A site built from loops and short stretches of strand poses an awkward chemical problem. On the bacterial hydrogenase maturation factor HypA, the surface in question mixes oily side chains with charged ones and with open backbone. A helical binder has to cover the first kind without stranding the polar groups away from water.

The HypA sequence was: MHELGIARDLFKIVVQKAKENSLKAVTKVRIKVGVASGIEEGLLRHSFLDHIFPGTIAEGAELELVEEAVETKCKDCGTQIESSQEFILHCPACGSFNIEVTKGKDVYLESIEGEKGMVN

The starting 63-residue minibinder was: QQRRRRRRRRISEEDIRRLIRLIERLGRSKPKFVERVLRYLENNPNLDAEEFQAFMRFLEQLL

Backbone model:
């Protein structure tokens, strides 16, 4: 249910981009899935392939879900902190507590591929 | 004992209650991530108030 709603929101963007690029068929959809997004990739895949793509311009399209790791940044000194394991409470460079999560918490459309319906 | 130990805000019962709610919310969608949260707290039992607030802000960014 949660993943289906997210898939529907992302598909609205797919349709909009397909129209902007004059595509008559979408053949591939690439989605970034943050490891901290709380999204179950299997349920998201099921939502697209079984509930959303059928009967649309994306029927039969390849779906690629790409995992995105958590990244953080110090807001005081700008140091980019890539964490593979634990929580970052202090900047390792300057000691600041002012840490922003910059990647890995969201799910978003990265790209689409498709076929133009024009005689070319 | 005569030092200025109380310049910073102490961790309140309200802060602890907020942490519990954050963990509960994360546990519904990210159970493996919550295990990391709990392990971190077990390994860092003496967070001061500023560190505790930073941890809370980190978790809030993931909701």
């Amino acid at each position: 249910m949660h993943e289906l709603g997210i898939a529907r929101d992302l598909f609205k963007i797919v349709v909009q981009k397909a129209k902007e690029n004059s595509l008559k068929a979408v053949t591939k959809v690439r989605i970034k899935v943050g490891v901290a997004s709380g999204i179950e990739e299997g349920l998201l895949r099921h939502s697209f392939l079984d509930h959303i793509f059928p009967g649309t311009i994306a029927e039969g399209a390849e779906l690629e879900l790409v995992e995105e790791a958590v990244e953080t940044k110090c807001k005081d000194c700008g140091t980019q902190i890539e964490s593979s394991q634990e929580f970052i409470l202090h900047c390792p460079a300057c000691g600041s507590f002012n840490i922003e999560v910059t990647k890995g918490k969201d799910v978003y459309l990265e790209s689409i591929e498709g076929e133009k319906g024009m005689v070319n | 004992q005569q030092r200025r130990r109380r310049r910073r805000r102490r961790i309140s019962e309200e802060d602890i209650r907020r942490l519990i709610r954050l963990i509960e919310r994360l546990g519904r969608s990210k159970p493996k991530f919550v295990e990391r949260v709990l392990r971190y707290l077990e390994n860092n039992p003496n967070l001061d108030a500023e560190e505790f607030q930073a941890f809370m802000r980190f978790l809030e960014q993931l909701l």

All structures and binding effects described here were computed, and none was measured. The binder met HypA mainly through its third and fourth helices. Every replacement below was made in the binder, and each variant was compared with the baseline, the best design up to that point.

The first variant was E50L/R57Q, on helix 4, where E50 lay against the target's F97 and R57 only grazed it. With these replacements, predicted binding was essentially unchanged, and the baseline stayed. L50 still touched F97, while Q57 brushed the target's F97 and N98. Elsewhere, the binder's K30 lost a hydrogen bond to the backbone of HypA's A36. A greasier neighbor for F97 brought no evident benefit.

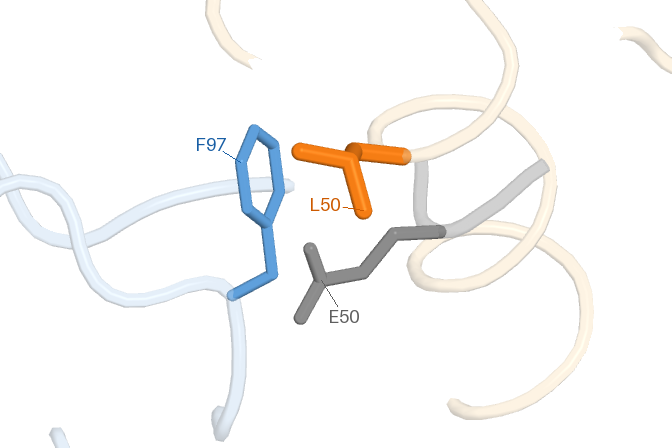
E50L beside F97, with the old side chain in gray, the new one in orange and the target in blue. In every panel, a dashed line is a polar contact in that particular model; the text counts only contacts that most of the models share.

In F33W/Q61H, the original F33 on helix 3 rested on the target's F87, and Q61 on helix 4 hydrogen-bonded to the backbone of the target's I99 and V101. This binder was predicted to engage HypA less tightly than the baseline. It had no reliable docked structure, so its contacts were unknown. Tryptophan may have been too bulky, or histidine unable to reproduce glutamine's hydrogen bonds.

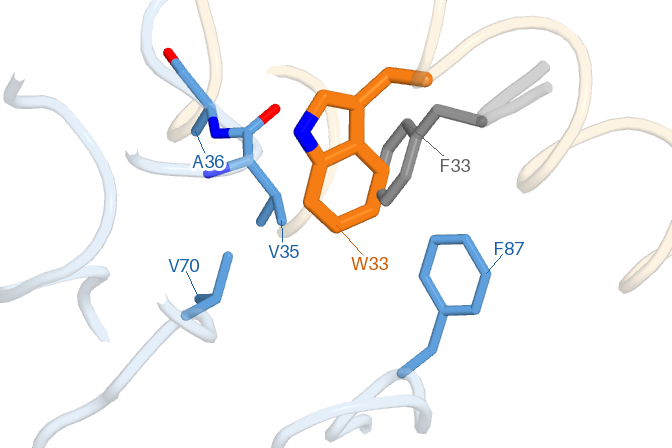
F33W near the target's V35, A36, V70 and F87.

E50R/Q61T changed the glutamate next to HypA's F97 and the same backbone-bonding glutamine. It was a worse binder in the prediction, and the model could not place it with confidence. Threonine is shorter than glutamine and might not reach the target's strand, although the arginine could also have contributed.

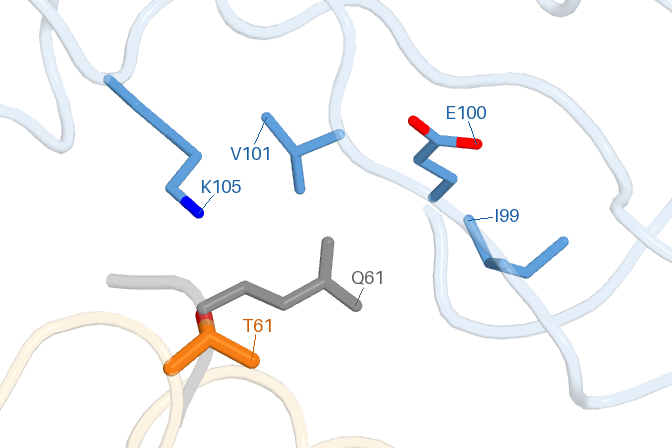
Q61T alongside the target's I99, E100, V101 and K105.

A54M/F58Y enlarged two residues on helix 4, where A54 touched the target's F97 and F58 touched its F87 and V101. The change decreased the computed affinity and left the binding geometry uncertain. Methionine needs much more room than alanine, and tyrosine brings a hydroxyl into oily surroundings, so either could have been responsible.

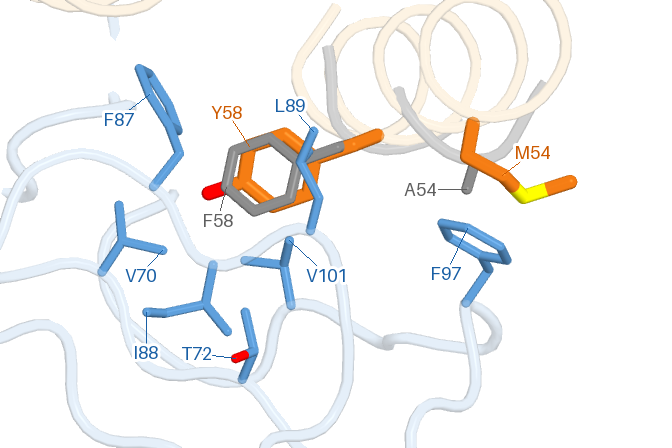
F58Y and A54M facing target residues including F87, L89, F97 and V101.

N46D altered the loop between helices 3 and 4, at an asparagine with no lasting contact with HypA. In silico, affinity was on par with the baseline. The aspartate found no steady partner either, which probably explains why the added charge mattered so little. The starting design remained the baseline.

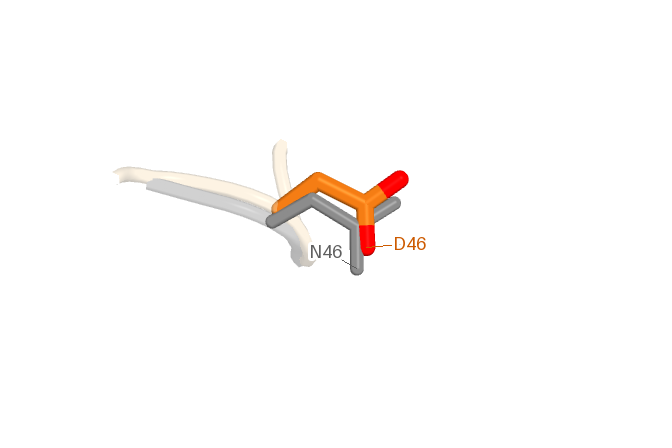
N46D, with the old binder laid onto the new pose and no target residue close enough to draw.

L47E/F55Y combined a loop leucine that made no consistent target contact with a helix 4 phenylalanine lying against the target's F87 and L89. Afterward, the predicted affinity was lower, and no trustworthy pose emerged. Both replacements added polarity. The hydroxyl may have suited the hydrophobic patch poorly, or the glutamate may have unsettled the binder's own packing.

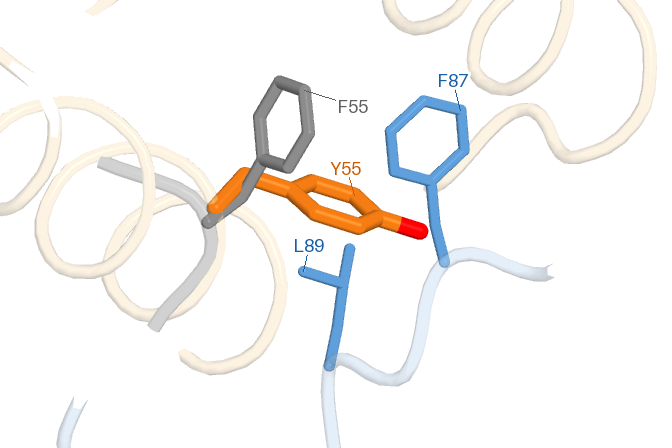
F55Y next to the target's F87 and L89.

Next came R36M/L62F. On helix 3, R36 skimmed the target's Q85, E86 and F87, while at the end of helix 4, L62 touched the target's A36, V101 and K105. When the pair was introduced, modelled binding improved, and this variant became the baseline. M36 settled against F87, and F62 kept the leucine's partners while also reaching HypA's V70. The backbone of the binder's Q61 gained a hydrogen bond to K105, though K30 lost its bond to the target backbone. Both new side chains plausibly covered more nonpolar surface, but their contributions could not be separated.

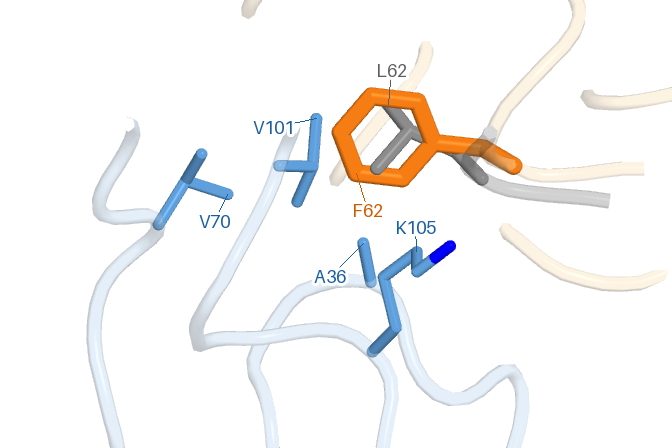
L62F among the target's A36, V70, V101 and K105.

F58L replaced a ring that now touched HypA's F87, L89 and V101. The resulting binder was expected to hold the target about as tightly as the baseline, so F58 stayed. Leucine retained only the F87 contact. The contacts did not explain why that loss cost so little, but the position evidently tolerated a smaller hydrophobic residue.

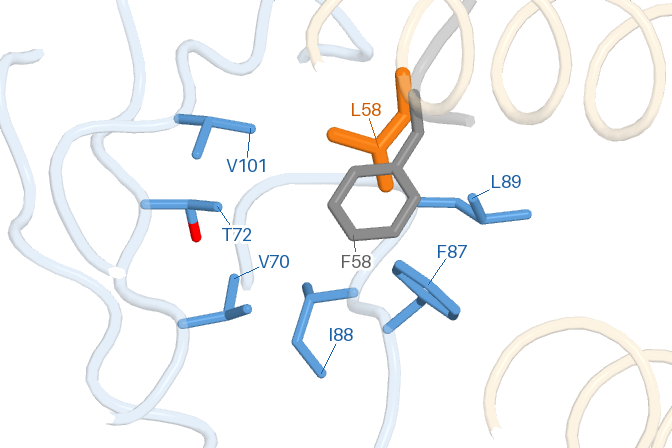
F58L amid target residues including F87, L89 and V101.

F55L made the same exchange one helical turn away, where F55 lay against the target's L89. This variant was a worse predicted binder than the baseline. L55 touched both F87 and L89 on the target, but the binder's F33 lost hold of F87. The phenylalanine may have helped to position the surrounding side chains, something a new contact could not make up for.

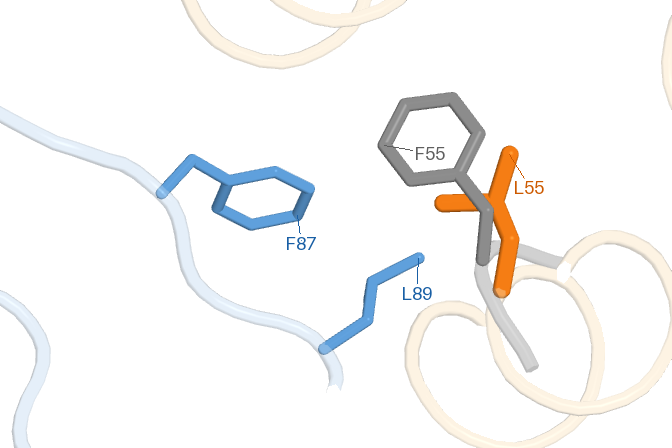
F55L beside the target's F87 and L89.

S29A/F33Y changed a helix 2 serine that grazed HypA's G38 and the phenylalanine then touching its A36 and F87. Together they sharply decreased the computed affinity, and the complex could not be modelled reliably. Both variants that had enlarged the ring at position 33 had now fared poorly, hinting at limited room, although each carried a second replacement.

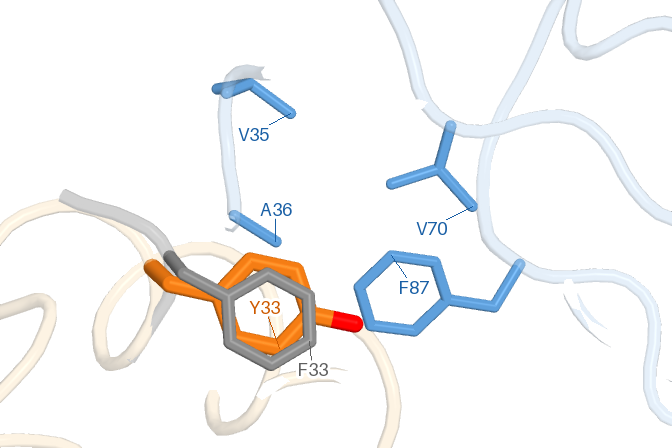
F33Y near the target's V35, A36, V70 and F87, with the variant laid onto the earlier design's pose.

K32R/F33V changed that phenylalanine again, along with a neighboring lysine that had no steady target partner. In silico, affinity improved over the baseline, and both replacements were carried forward. R32 lay against HypA's V35 and formed a salt bridge with its E67, while V33 kept only the contact with A36. The binder's M36 now reached the target's V70, and F58 reached T72 and I99, though V37 slipped off F87. A smaller residue at 33 may have let the helices seat differently, with arginine's reach adding a polar anchor. Neither replacement was tested alone.

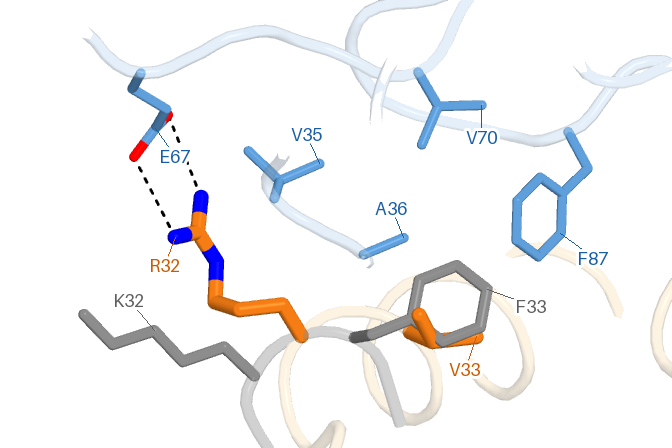
F33V and K32R with the target's V35, A36, E67, V70 and F87.

K30M/R32H replaced that arginine and the loop lysine resting on the target's A36 and S37. After this change, the predicted affinity was lower. H32 still touched V35 but made no salt bridge with E67, and M30 kept A36 but lost S37. Histidine is shorter than arginine and mostly uncharged at neutral pH, so the missing bridge was a likely cause, with M30 possibly sharing the blame.

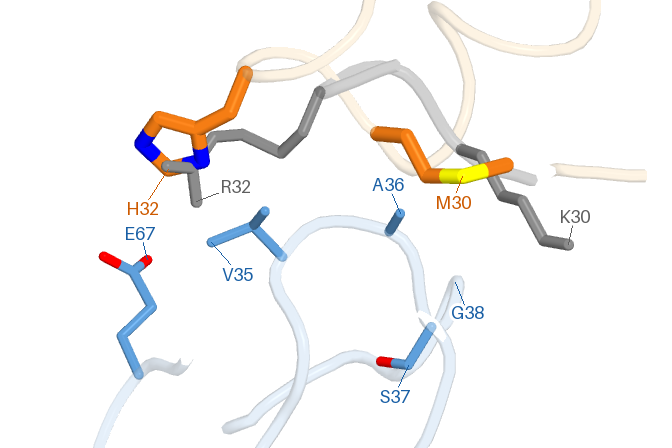
K30M and R32H near the target's V35, A36, S37, G38 and E67.

E50I/E51F swapped out two helix 4 glutamates that, in this baseline, only brushed HypA's F97. Their introduction left modelled binding essentially as it was, and they were not kept. Both new side chains leaned on F97, and F51 also reached the target's H90. This edge of the interface may have been too exposed for extra hydrophobic contact to count for much.

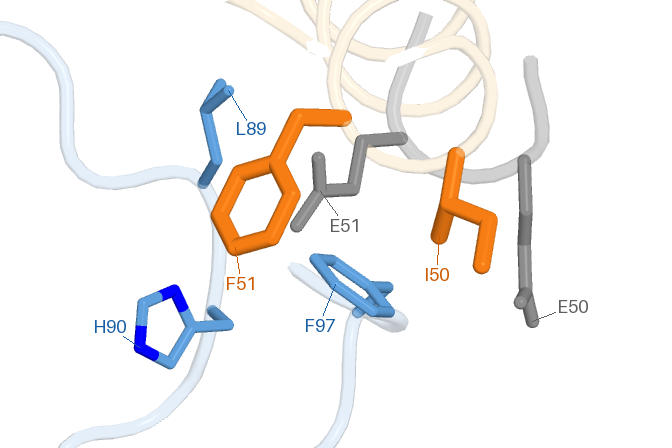
E51F and E50I by the target's L89, H90 and F97.

E50K reversed the charge of one of those glutamates at the fringe of the target's F97. This binder was predicted to engage HypA as tightly as the baseline did. K50 lay against F97, while the binder's N43 lost contact with the target's E86. Since a positive charge was tolerated here, suspicion for the earlier E50R/Q61T result shifted toward the loss of Q61.

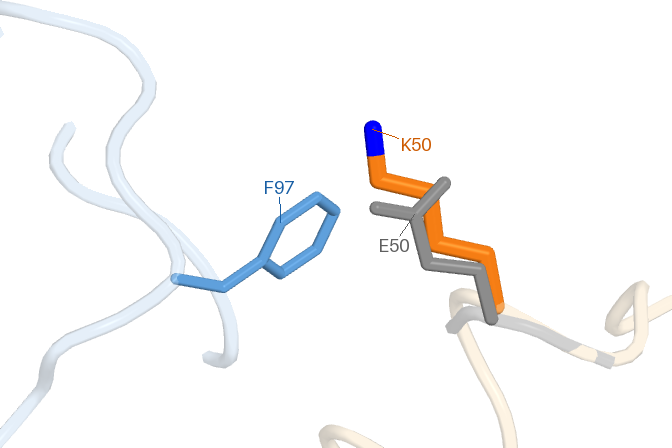
E50K next to the target's F97.

Y40T exchanged a helix 3 tyrosine that rested on the target's F87 and L89. The variant was a better binder in the prediction and became the baseline. T40 kept both contacts and added a hydrogen bond to the backbone of F87. Nearby, the binder's V33 reached F87 and M36 reached Q85 and E86, although K30 lost the target's S37 and F58 lost L89. As a lone replacement, Y40T could take the credit. Threonine holds a hydroxyl and a methyl close to the helix, which probably let it bond to the HypA loop while still meeting its oily side chains.

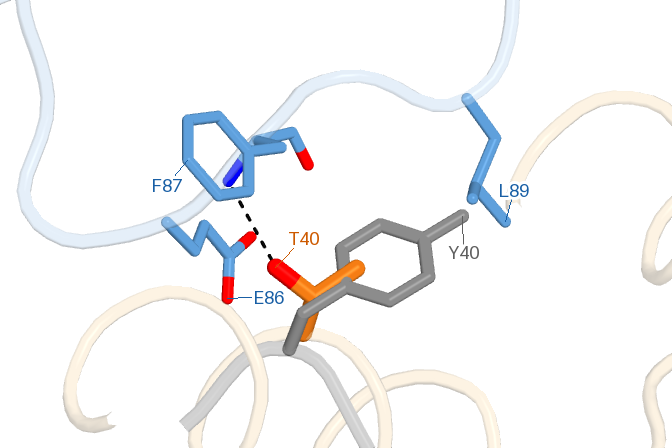
Y40T against the target's E86, F87 and L89.

Q1N/N43R changed the N-terminal glutamine, which had no steady contact, and a helix 3 asparagine hydrogen-bonded to HypA's E86. The pair did not appreciably alter the computed affinity and was set aside. N1 stayed clear of the target, and R43 formed a salt bridge with E86. Trading one polar interaction for another with the same partner apparently gained little.

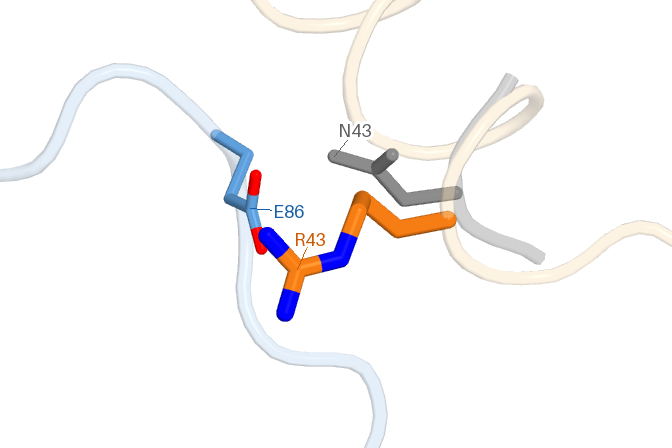
N43R beside the target's E86.

N43R/E50Q replaced the same asparagine together with the glutamate lying against the target's F97. In silico, affinity was again on par with the baseline, which was retained. R43 bridged to E86 and Q50 kept the F97 contact, while the binder's R39 lost a hydrogen bond to the target's Q85. The bridge may have been too exposed to water to outdo asparagine's hydrogen bond.

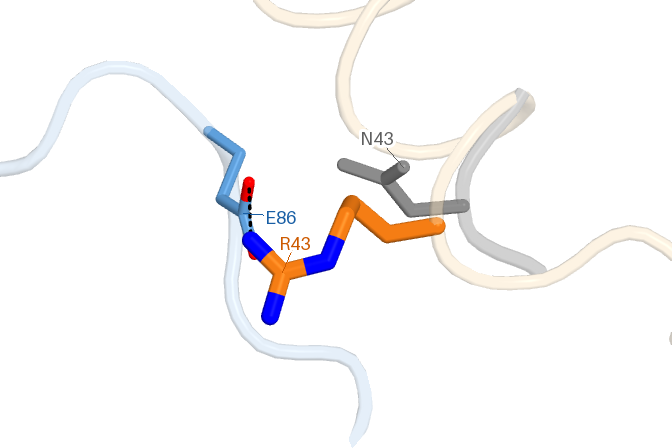
N43R, from the N43R/E50Q variant, with the target's E86.

R7Y/V33L involved a helix 1 arginine with no lasting target contact and the valine touching HypA's A36 and F87. With both in place, the expected affinity was lower. Y7 found no partner and L33 kept the valine's contacts, but the interface shifted around them. The binder's M36, V37 and Q61 lost the target's E86, F87 and E100, respectively, while R39 and E51 picked up contacts. The larger leucine may have nudged the helices out of place, though an indirect effect of Y7 could not be excluded.

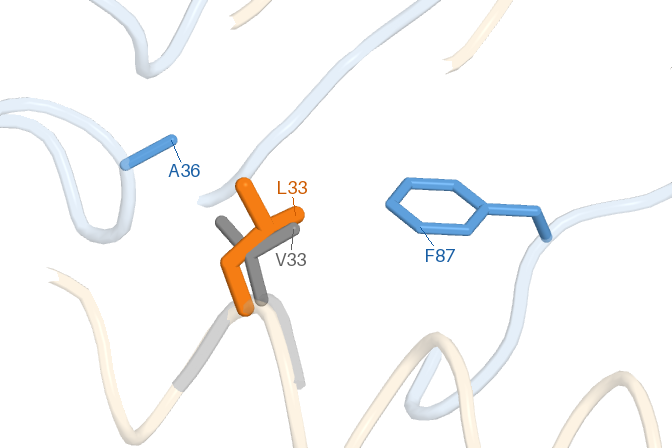
V33L near the target's A36 and F87.

Q1N/S29G shortened the free N-terminal residue and the serine that skimmed the target's G38. When these were introduced, predicted binding was essentially unchanged, and the baseline stood. N1 made no steady contact and G29 still grazed G38, while the binder's R39 traded its hydrogen bond to HypA's Q85 for contact with E86. The serine side chain seemed dispensable, which made F33Y the likelier cause of the large drop with S29A/F33Y.

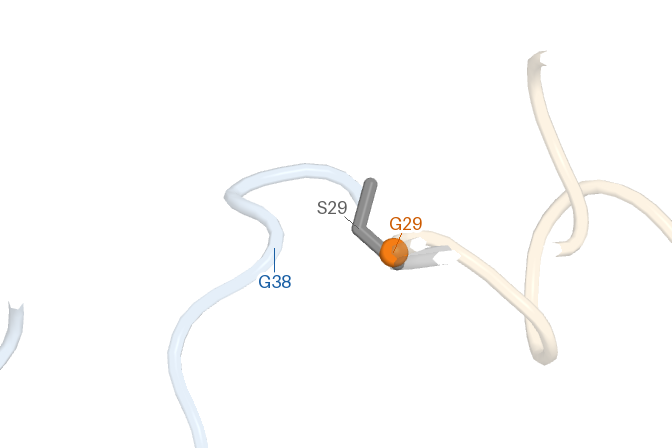
S29G next to the target's G38.

The best design overall carried K32R/F33V/R36M/Y40T/L62F. It was predicted to bind far better than the starting design, with a confidently modelled interface.

Its sequence was: QQRRRRRRRRISEEDIRRLIRLIERLGRSKPRVVEMVLRTLENNPNLDAEEFQAFMRFLEQFL

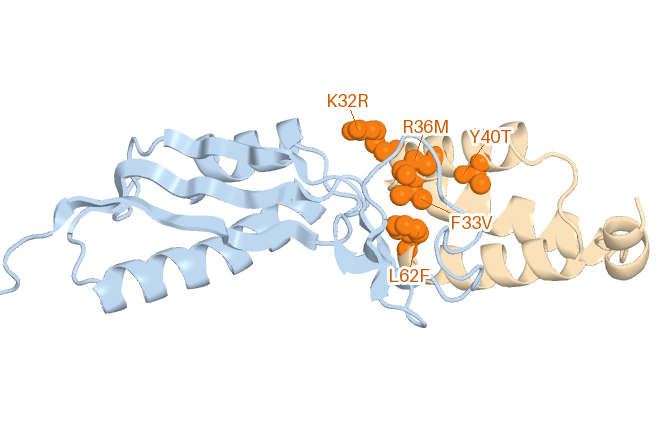
The whole final complex, with the target in pale blue, the binder in pale orange and the side chains that differ from the start as orange spheres.

The predictions favored a hydrophobic cradle around HypA's F87, built from the binder's V33, M36, V37, T40, F55, F58, L59 and F62 and extending to the target's A36, V70, L89 and V101. Size mattered position by position. The best design had a small branched residue at 33, a methionine at 36 and a phenylalanine at 62. Phenylalanine beat leucine at 55, while either served at 58.

Around that core, the predictions favored well-placed polar groups: threonine at 40 for the backbone of the target's F87, glutamine at 61 for the backbone of its I99 and V101, and arginine at 32 for its E67. They argued against enlarging residue 33, putting tyrosine at 55 or 58, or giving up Q61 or R32, though all of those warnings came from paired replacements. Extra hydrophobic surface near the target's F97 and a salt bridge to its E86 offered no predicted gain.